Reading side-chain swaps in a minibinder against a DUF6265 protein

The target is a DUF6265 domain-containing protein from Alphaproteobacteria: MRILAAIGFALGLSACGVSAQGAASTSPDWISGYWLSCVDGRETAESWIGAGTGTLLGANSSGGGFEFLRIAANEDGGLSYYSMPNGASPPTAFAMTSYADQRVVFENPQHDFPQRIVYERDGDVMVARIEGPMDGRTESMEWRFQRAEQDAHCPA

The starting binder has 85 residues: MSEDEKGISEEALKKIVELAKEIKAKPFDSDQYSTEDYTLYVFRSKQGDGEIRALAVRIKDGKQYSLSFDQDGDDVKIRKVKLMR

The two are predicted to dock like this:
Amino acid sequence: MRILAAIGFALGLSACGVSAQGAASTSPDWISGYWLSCVDGRETAESWIGAGTGTLLGANSSGGGFEFLRIAANEDGGLSYYSMPNGASPPTAFAMTSYADQRVVFENPQHDFPQRIVYERDGDVMVARIEGPMDGRTESMEWRFQRAEQDAHCPA
Amino acid sequence: MSEDEKGISEEALKKIVELAKEIKAKPFDSDQYSTEDYTLYVFRSKQGDGEIRALAVRIKDGKQYSLSFDQDGDDVKIRKVKLMR
């Protein structure tokens, strides 16, 4: 089954309008919380705080490494997703290009990979997906997270 | 070993192959392994016949290397490493 191409197809046409309306009240606060992905003994945890403040602060922990994350106002009046793998500066920024319900898309067409980051939540499940070109083909990877108590671990 | 493969530490290459072998046993999965020096992604491509691919991101300078594999039974070996540009 191929359910590939249409997801997040916001049709670029909405980009102009969305950025003009990116006030603090449009923050995707539903991302906030502690999230676990458990696959065959591999644990990825992602934690987000700051709901209601206008800035979301995140951290991803996987395999002994980490990534710092922020969703915050950019200089253009909209929101951006800022990624700092292993805390490295400068961050890579991805501007919000689509937001509806509990689905948000961030893009950076100048980046190698990924060029799109998607978060989507349904109840206690959140899917994070990264997408972009790799050797002339569009590739994607996703992680399915379950909401959990702070510092919970995957079952042994 | 290609010139592009020399841009990735031997330790990281070993880990990528280990992850690729593990992903081979699971349908439609991806995995990430991060260290101080690399973020490693291994995934089953949703393009074509579902081959296993990998991406190594070197953290110090952000250089990205794509990897493809030869797969024969339970064996997985690096076929090509390419600096992405």
């Amino acid at each position: 089954m191929r359910i590939l191409a249409a997801i997040g197809f916001a049709l670029g046409l909405s980009a102009c309008g969305v950025s003009a309306q990116g006030a603090a009240s449009t923050s995707p606060d539903w991302i906030s919380g502690y999230w676990l992905s458990c696959v065959d003994g591999r644990e990825t945890a992602e934690s987000w705080i700051g709901a209601g403040t206008g800035t979301l602060l995140g951290a991803n922990s996987s395999g002994g490494g980490f990534e710092f994350l922020r969703i915050a106002a950019n200089e253009d009046g909209g929101l951006s997703y800022y990624s700092m793998p292993n805390g490295a500066s400068p961050p890579t920024a991805f501007a919000m290009t689509s937001y509806a319900d509990q689905r948000v898309v961030f893009e950076n067409p100048q980046h190698d990979f990924p060029q799109r980051i998607v978060y989507e939540r349904d109840g206690d499940v959140m899917v994070a997906r990264i997408e972009g070109p790799m050797d002339g083909r569009t590739e994607s990877m996703e992680w399915r997270f379950q909401r959990a108590e702070q510092d919970a671990h995957c079952p042994a | 070993m290609s010139e592009d493969e020399k841009g990735i530490s031997e330790e990281a290459l070993k880990k990528i192959v280990e992850l690729a072998k593990e992903i081979k046993a699971k349908p439609f999965d991806s995995d990430q392994y991060s260290t101080e020096d690399y973020t490693l992604y291994v995934f089953r491509s949703k393009q074509g016949d579902g081959e296993i691919r990998a991406l190594a991101v070197r953290i110090k300078d952000g250089k990205q290397y794509s990897l493809s594999f030869d797969q024969d039974g339970d064996d997985v070996k690096i076929r090509k490493v390419k600096l992405m540009r």

The target site consists mostly of strands. It offers nonpolar F113, M134, M141 and W143, a glycine stretch from G63 to G65, and charged D40, R42, D112, D135, R137 and E139. All structures and outcomes here are model predictions, and experiments might show otherwise.

Q: What do A54V in binder strand 3 and Q64F in strand 4 do together?

A: They are expected to hurt badly. A54 only grazes target M134, while Q64 lies against target F113 and hydrogen-bonds to its backbone, which a phenylalanine side chain cannot do. The mutant has no reliable placement, and neither swap can be singled out.

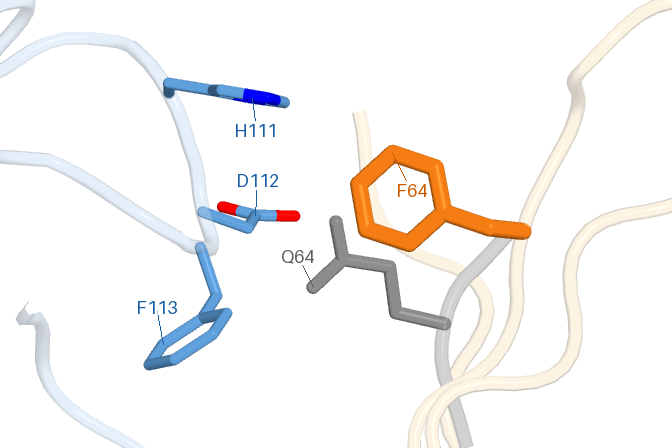
Q64F near target H111, D112 and F113, with the old side chain gray, the new one orange and target residues blue. These views use one predicted model apiece and draw its polar contacts as dashes; the text follows the consensus of the predictions, so the two can differ.

Q: What about Q47H, in a binder loop?

A: It outperforms the start in silico and becomes the running best. Like glutamine, histidine rests on target R137 and hydrogen-bonds to the T138 backbone, though a backbone bond to R137 disappears. Its flat ring may suit arginine's flat end, but contacts also rearrange around target R42.

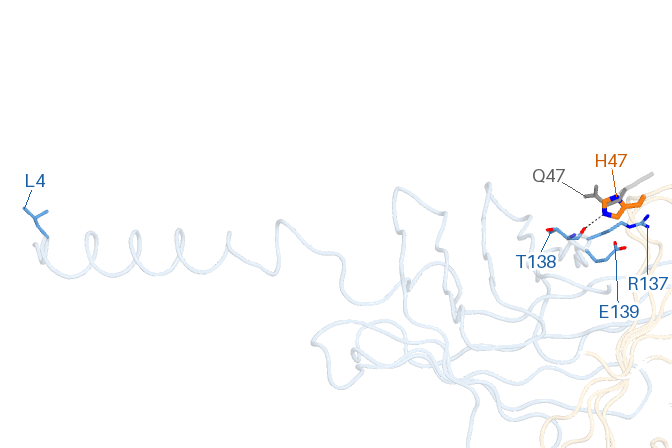
Q47H with target R137, T138 and E139.

Q: Suppose strand 1 takes Y33E and S34A?

A: The pair is predicted to destabilize the complex. Y33 covers target G63 through G65; glutamate keeps only G63 and adds a salt bridge to target R42. A34 gains a backbone hydrogen bond to target G63. Perhaps these gains cannot replace a ring lying across exposed glycines.

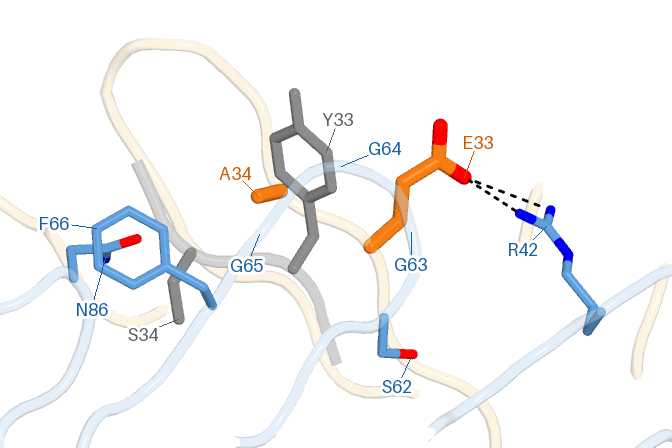
Y33E and S34A near target R42 and G63 through G65.

Q: How does S34A fare alongside the loop swap K46A?

A: This mutant is inferior by the score. Both old residues merely brush the target, and the alanines make backbone hydrogen bonds to target G63 and E139, respectively. Binder Y41 loses touch with target I130, but the cause of the decline is unclear.

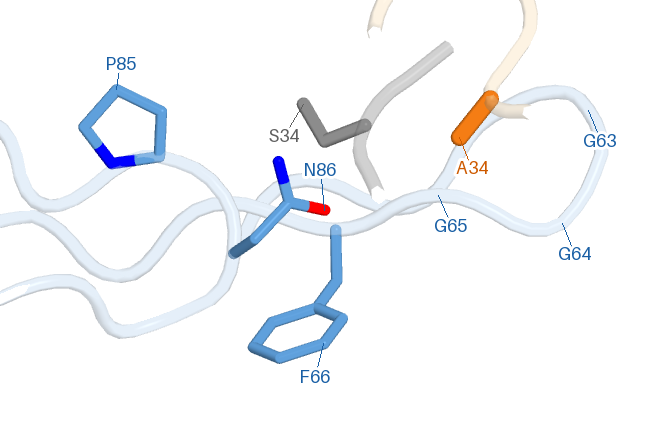
S34A beside target G63 through F66, P85 and N86.

Q: What does an added hydroxyl do in the loop swap F28Y?

A: It is expected to hurt. The ring leaves target E142 for V39, and binder E22 loses its backbone hydrogen bond to target R42. In this setting, the move apparently does not repay what it gives up.

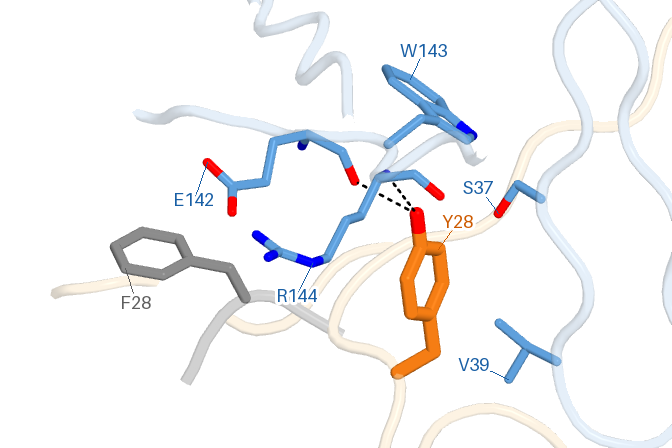
F28Y near target V39 and E142, with the old binder overlaid on the new pose.

Q: And K46A by itself?

A: It underperforms in silico. Lysine's faint contact with target T138 and E139 gives way to a backbone hydrogen bond with E139. The contacts do not explain the loss, though the positive charge may be useful near that acid.

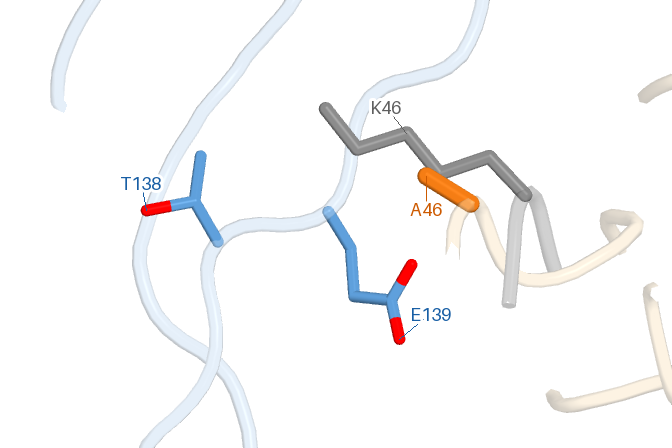
K46A beside target T138 and E139.

Q: What if F28Y comes with S30L in strand 1?

A: The pair is predicted to stabilize the complex, and both swaps join H47 in the running best. Y28 leaves target E142 for V39 and D40. Where S30 meets only target W143, leucine reaches M141 too, plausibly burying more nonpolar surface. Binder E22 and K26 also regain salt bridges to target R42 and D40. Since F28Y alone underperforms, leucine seems to make the difference, independently or in partnership with tyrosine.

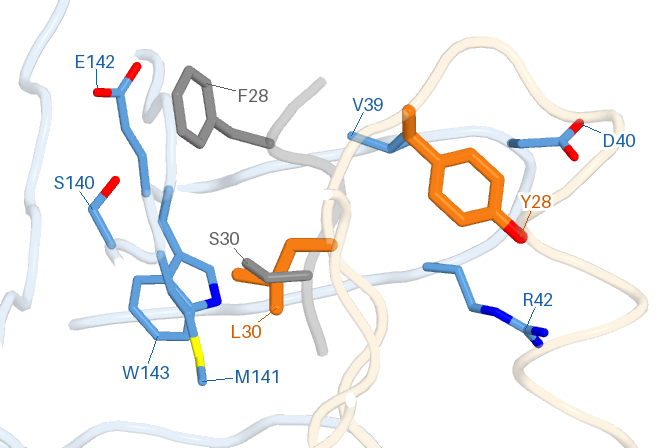
S30L and F28Y with target V39, D40, M141 and W143.

Q: What follows from L13K in helix 2 plus S34A?

A: The prediction is about level, and neither swap is kept. Position 13 has no lasting target contact either way. Position 34 bonds to target G63 through its backbone, which alanine supplies just as serine does.

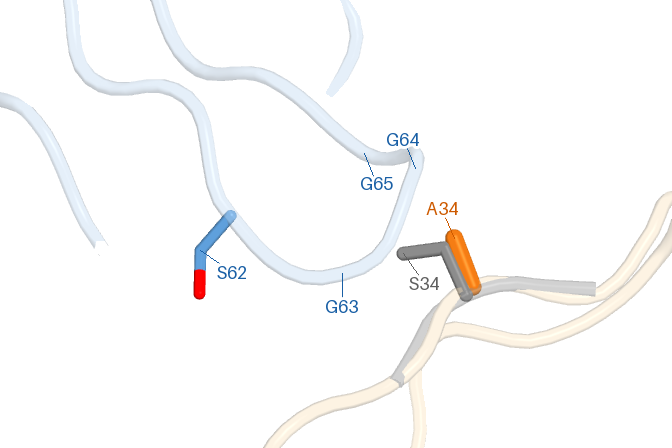
S34A beside target S62 through G65.

Q: How about A54T in strand 3 with S66D in strand 4?

A: The mutant is far inferior by the score. S66 sits against target M134, which A54 just reaches. A charge and a branched side chain may be hard to accommodate by that methionine, but no dependable complex emerges to show it.

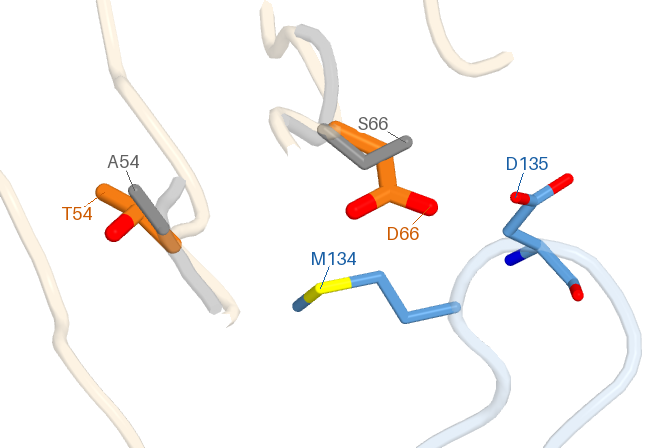
S66D and A54T near target M134 and D135, overlaid on the earlier pose.

Q: What happens with E22M in helix 2 and K82Y in strand 5?

A: They are predicted to destabilize the complex severely, leaving the binder's position uncertain. E22 forms a salt bridge with target R42, and K82 with target D135. Neutral replacements can form neither, a likely cost that cannot be divided between the swaps.

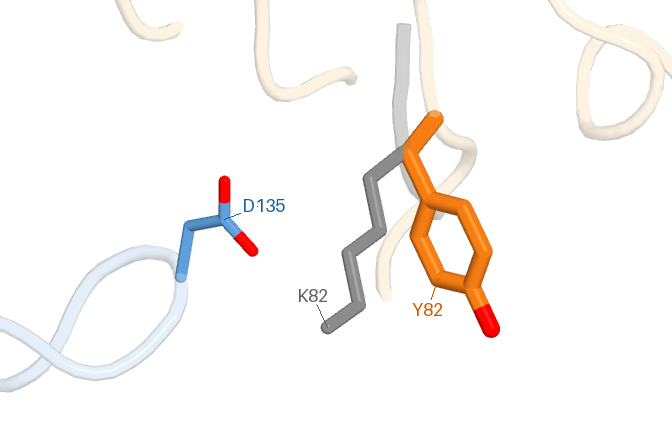
K82Y beside target D135, overlaid on the earlier pose.

Q: What does S34A do alone?

A: It roughly ties the running best in silico, so serine stays. The backbone hydrogen bond to target G63 persists, suggesting that the hydroxyl contributes little here.

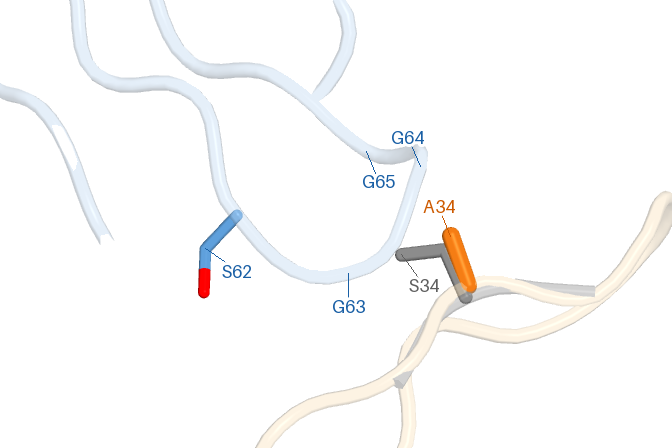
S34A with target S62, G63, G64 and G65.

Q: And S34A together with D31L, also in strand 1?

A: This combination is expected to hurt. D31 presses against target R42 and pairs with its charge, whereas leucine hardly reaches it. A34 keeps the bond to target G63 and adds contact with G64. With S34A neutral alone, suspicion falls on D31L.

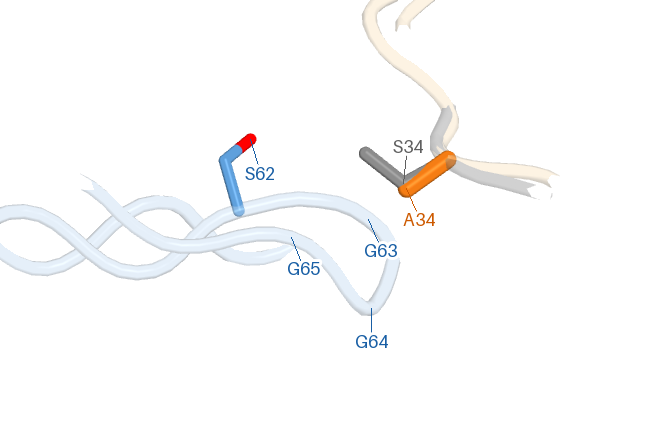
S34A along target S62 through G65.

Q: How does D31L do with no partner?

A: It underperforms in silico. Leucine only skims target V39 and R42, the salt bridge is gone, and binder S34 loses its backbone bond to target G63. Although similar to aspartate in shape, leucine lacks the charge this spot appears to favor.

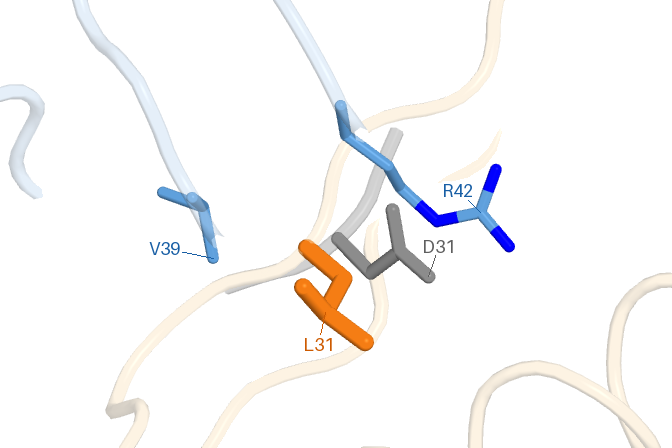
D31L near target V39 and R42.

Q: What comes of Y41A in strand 2 with K82M in strand 5?

A: The pair is expected to hurt greatly, and no trustworthy pose results. Y41 lies over target M141 and W143, a surface too broad for alanine. Methionine cannot replace K82's salt bridge to target D135. Either loss, or both, could be responsible.

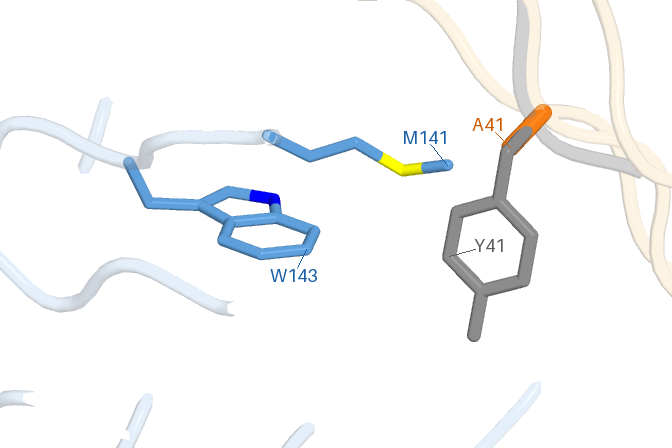
Y41A by target M141 and W143, overlaid on the earlier pose.

Q: Suppose two arginines change, through R53Y in strand 3 and R85Y at the binder's end?

A: The mutant underperforms by a wide margin in silico and cannot be placed with confidence. R53 forms a salt bridge with target E139, while R85 only brushes target D112, so R53 seems to have more to lose.

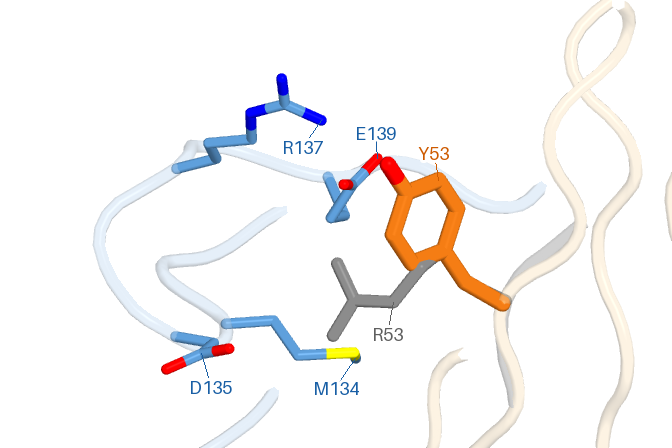
R53Y near target M134, D135, R137 and E139, overlaid on the earlier pose.

Q: What about R53Y on its own?

A: It is far inferior by the score. Tyrosine settles against target R137 and removes a close pairing of positive charges, but forfeits the salt bridge to target E139. That attraction apparently outweighs the neighboring repulsion.

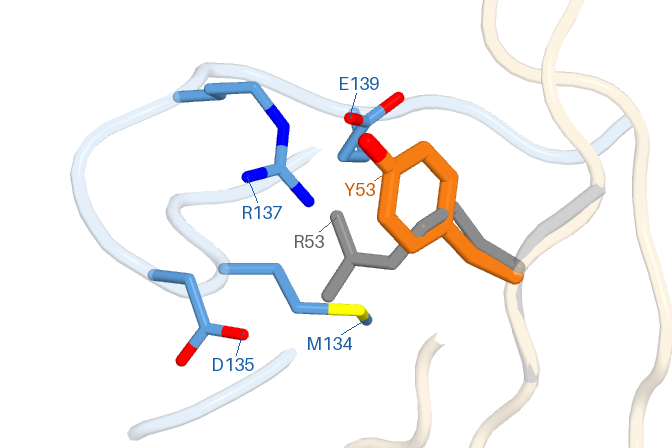
R53Y with target M134, D135, R137 and E139.

Q: Where does L19M, in helix 2, leave the design?

A: It is predicted to destabilize the complex sharply, with no reliable pose. L19 has no persistent target contact, so the interface offers no explanation. Flexible methionine might disturb the binder's own packing.

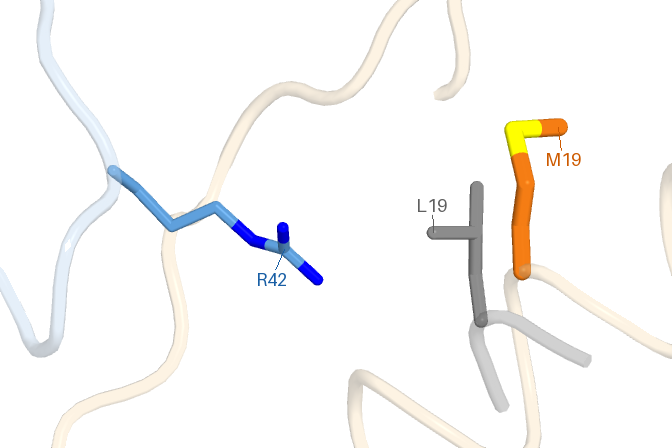
L19M and target R42, overlaid on the earlier pose.

Q: What do A54S in strand 3 and the loop swap I59F bring?

A: They are expected to hurt considerably. Unlike alanine, which grazes target M134, serine lies against M134 and E139 and hydrogen-bonds to R137 and E139. F59 retains little of isoleucine's contact with target N86. The binder shifts and loses its salt bridges to target R42 and D40, so local gains may come at the expense of the wider fit.

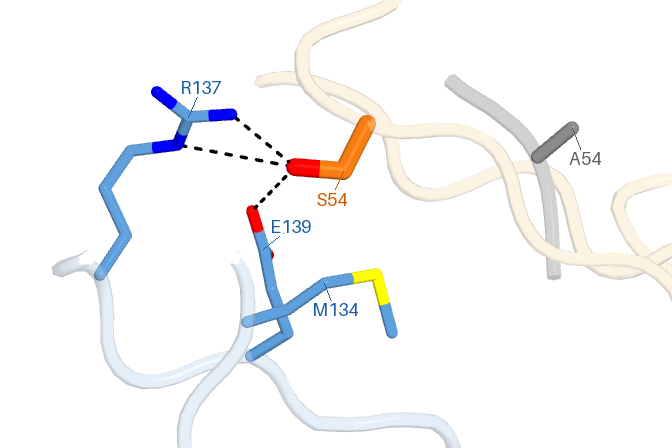
A54S near target M134, R137 and E139, with the old binder overlaid on the new pose.

The overall best carries Q47H, F28Y and S30L, outperforms the start in silico, and has a confidently predicted interface: MSEDEKGISEEALKKIVELAKEIKAKPYDLDQYSTEDYTLYVFRSKHGDGEIRALAVRIKDGKQYSLSFDQDGDDVKIRKVKLMR

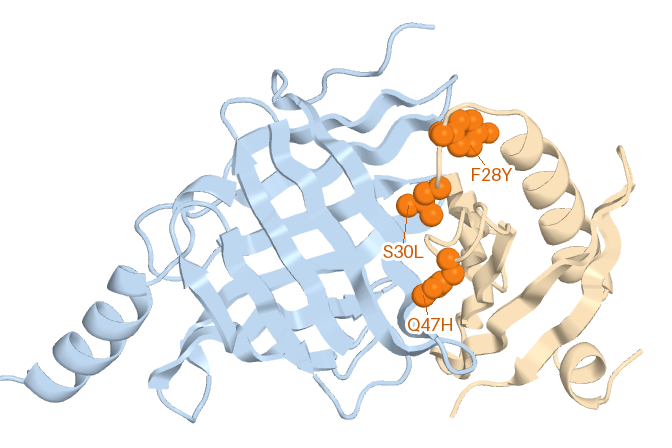
The final complex, with the target pale blue, the binder pale orange and the changed side chains as orange spheres.

The predictions favor a nonpolar binder face, with L30 and Y41 on target M141 and W143, and F43 and L55 around target M134 and M141, although the latter two positions are untested. They favor histidine at 47 against target R137, and tyrosine at 28 only in company with L30.

Around that face, they favor complementary charges: an acid at binder 31 for target R42 and arginine at 53 for target E139. Binder E22 facing target R42 and K82 facing target D135 fit the pattern, though their evidence, like that for Y33, Y41, I59, Q64 and S66, comes from paired swaps. Position 34 works through its backbone and accepts serine or alanine.

The predictions argue against trading salt bridges for nonpolar bulk, and against assuming that binder residues with little or no target contact, such as L19 and K46, are free to change. Every mutant replacing A54 also fares far worse, though always with a second swap.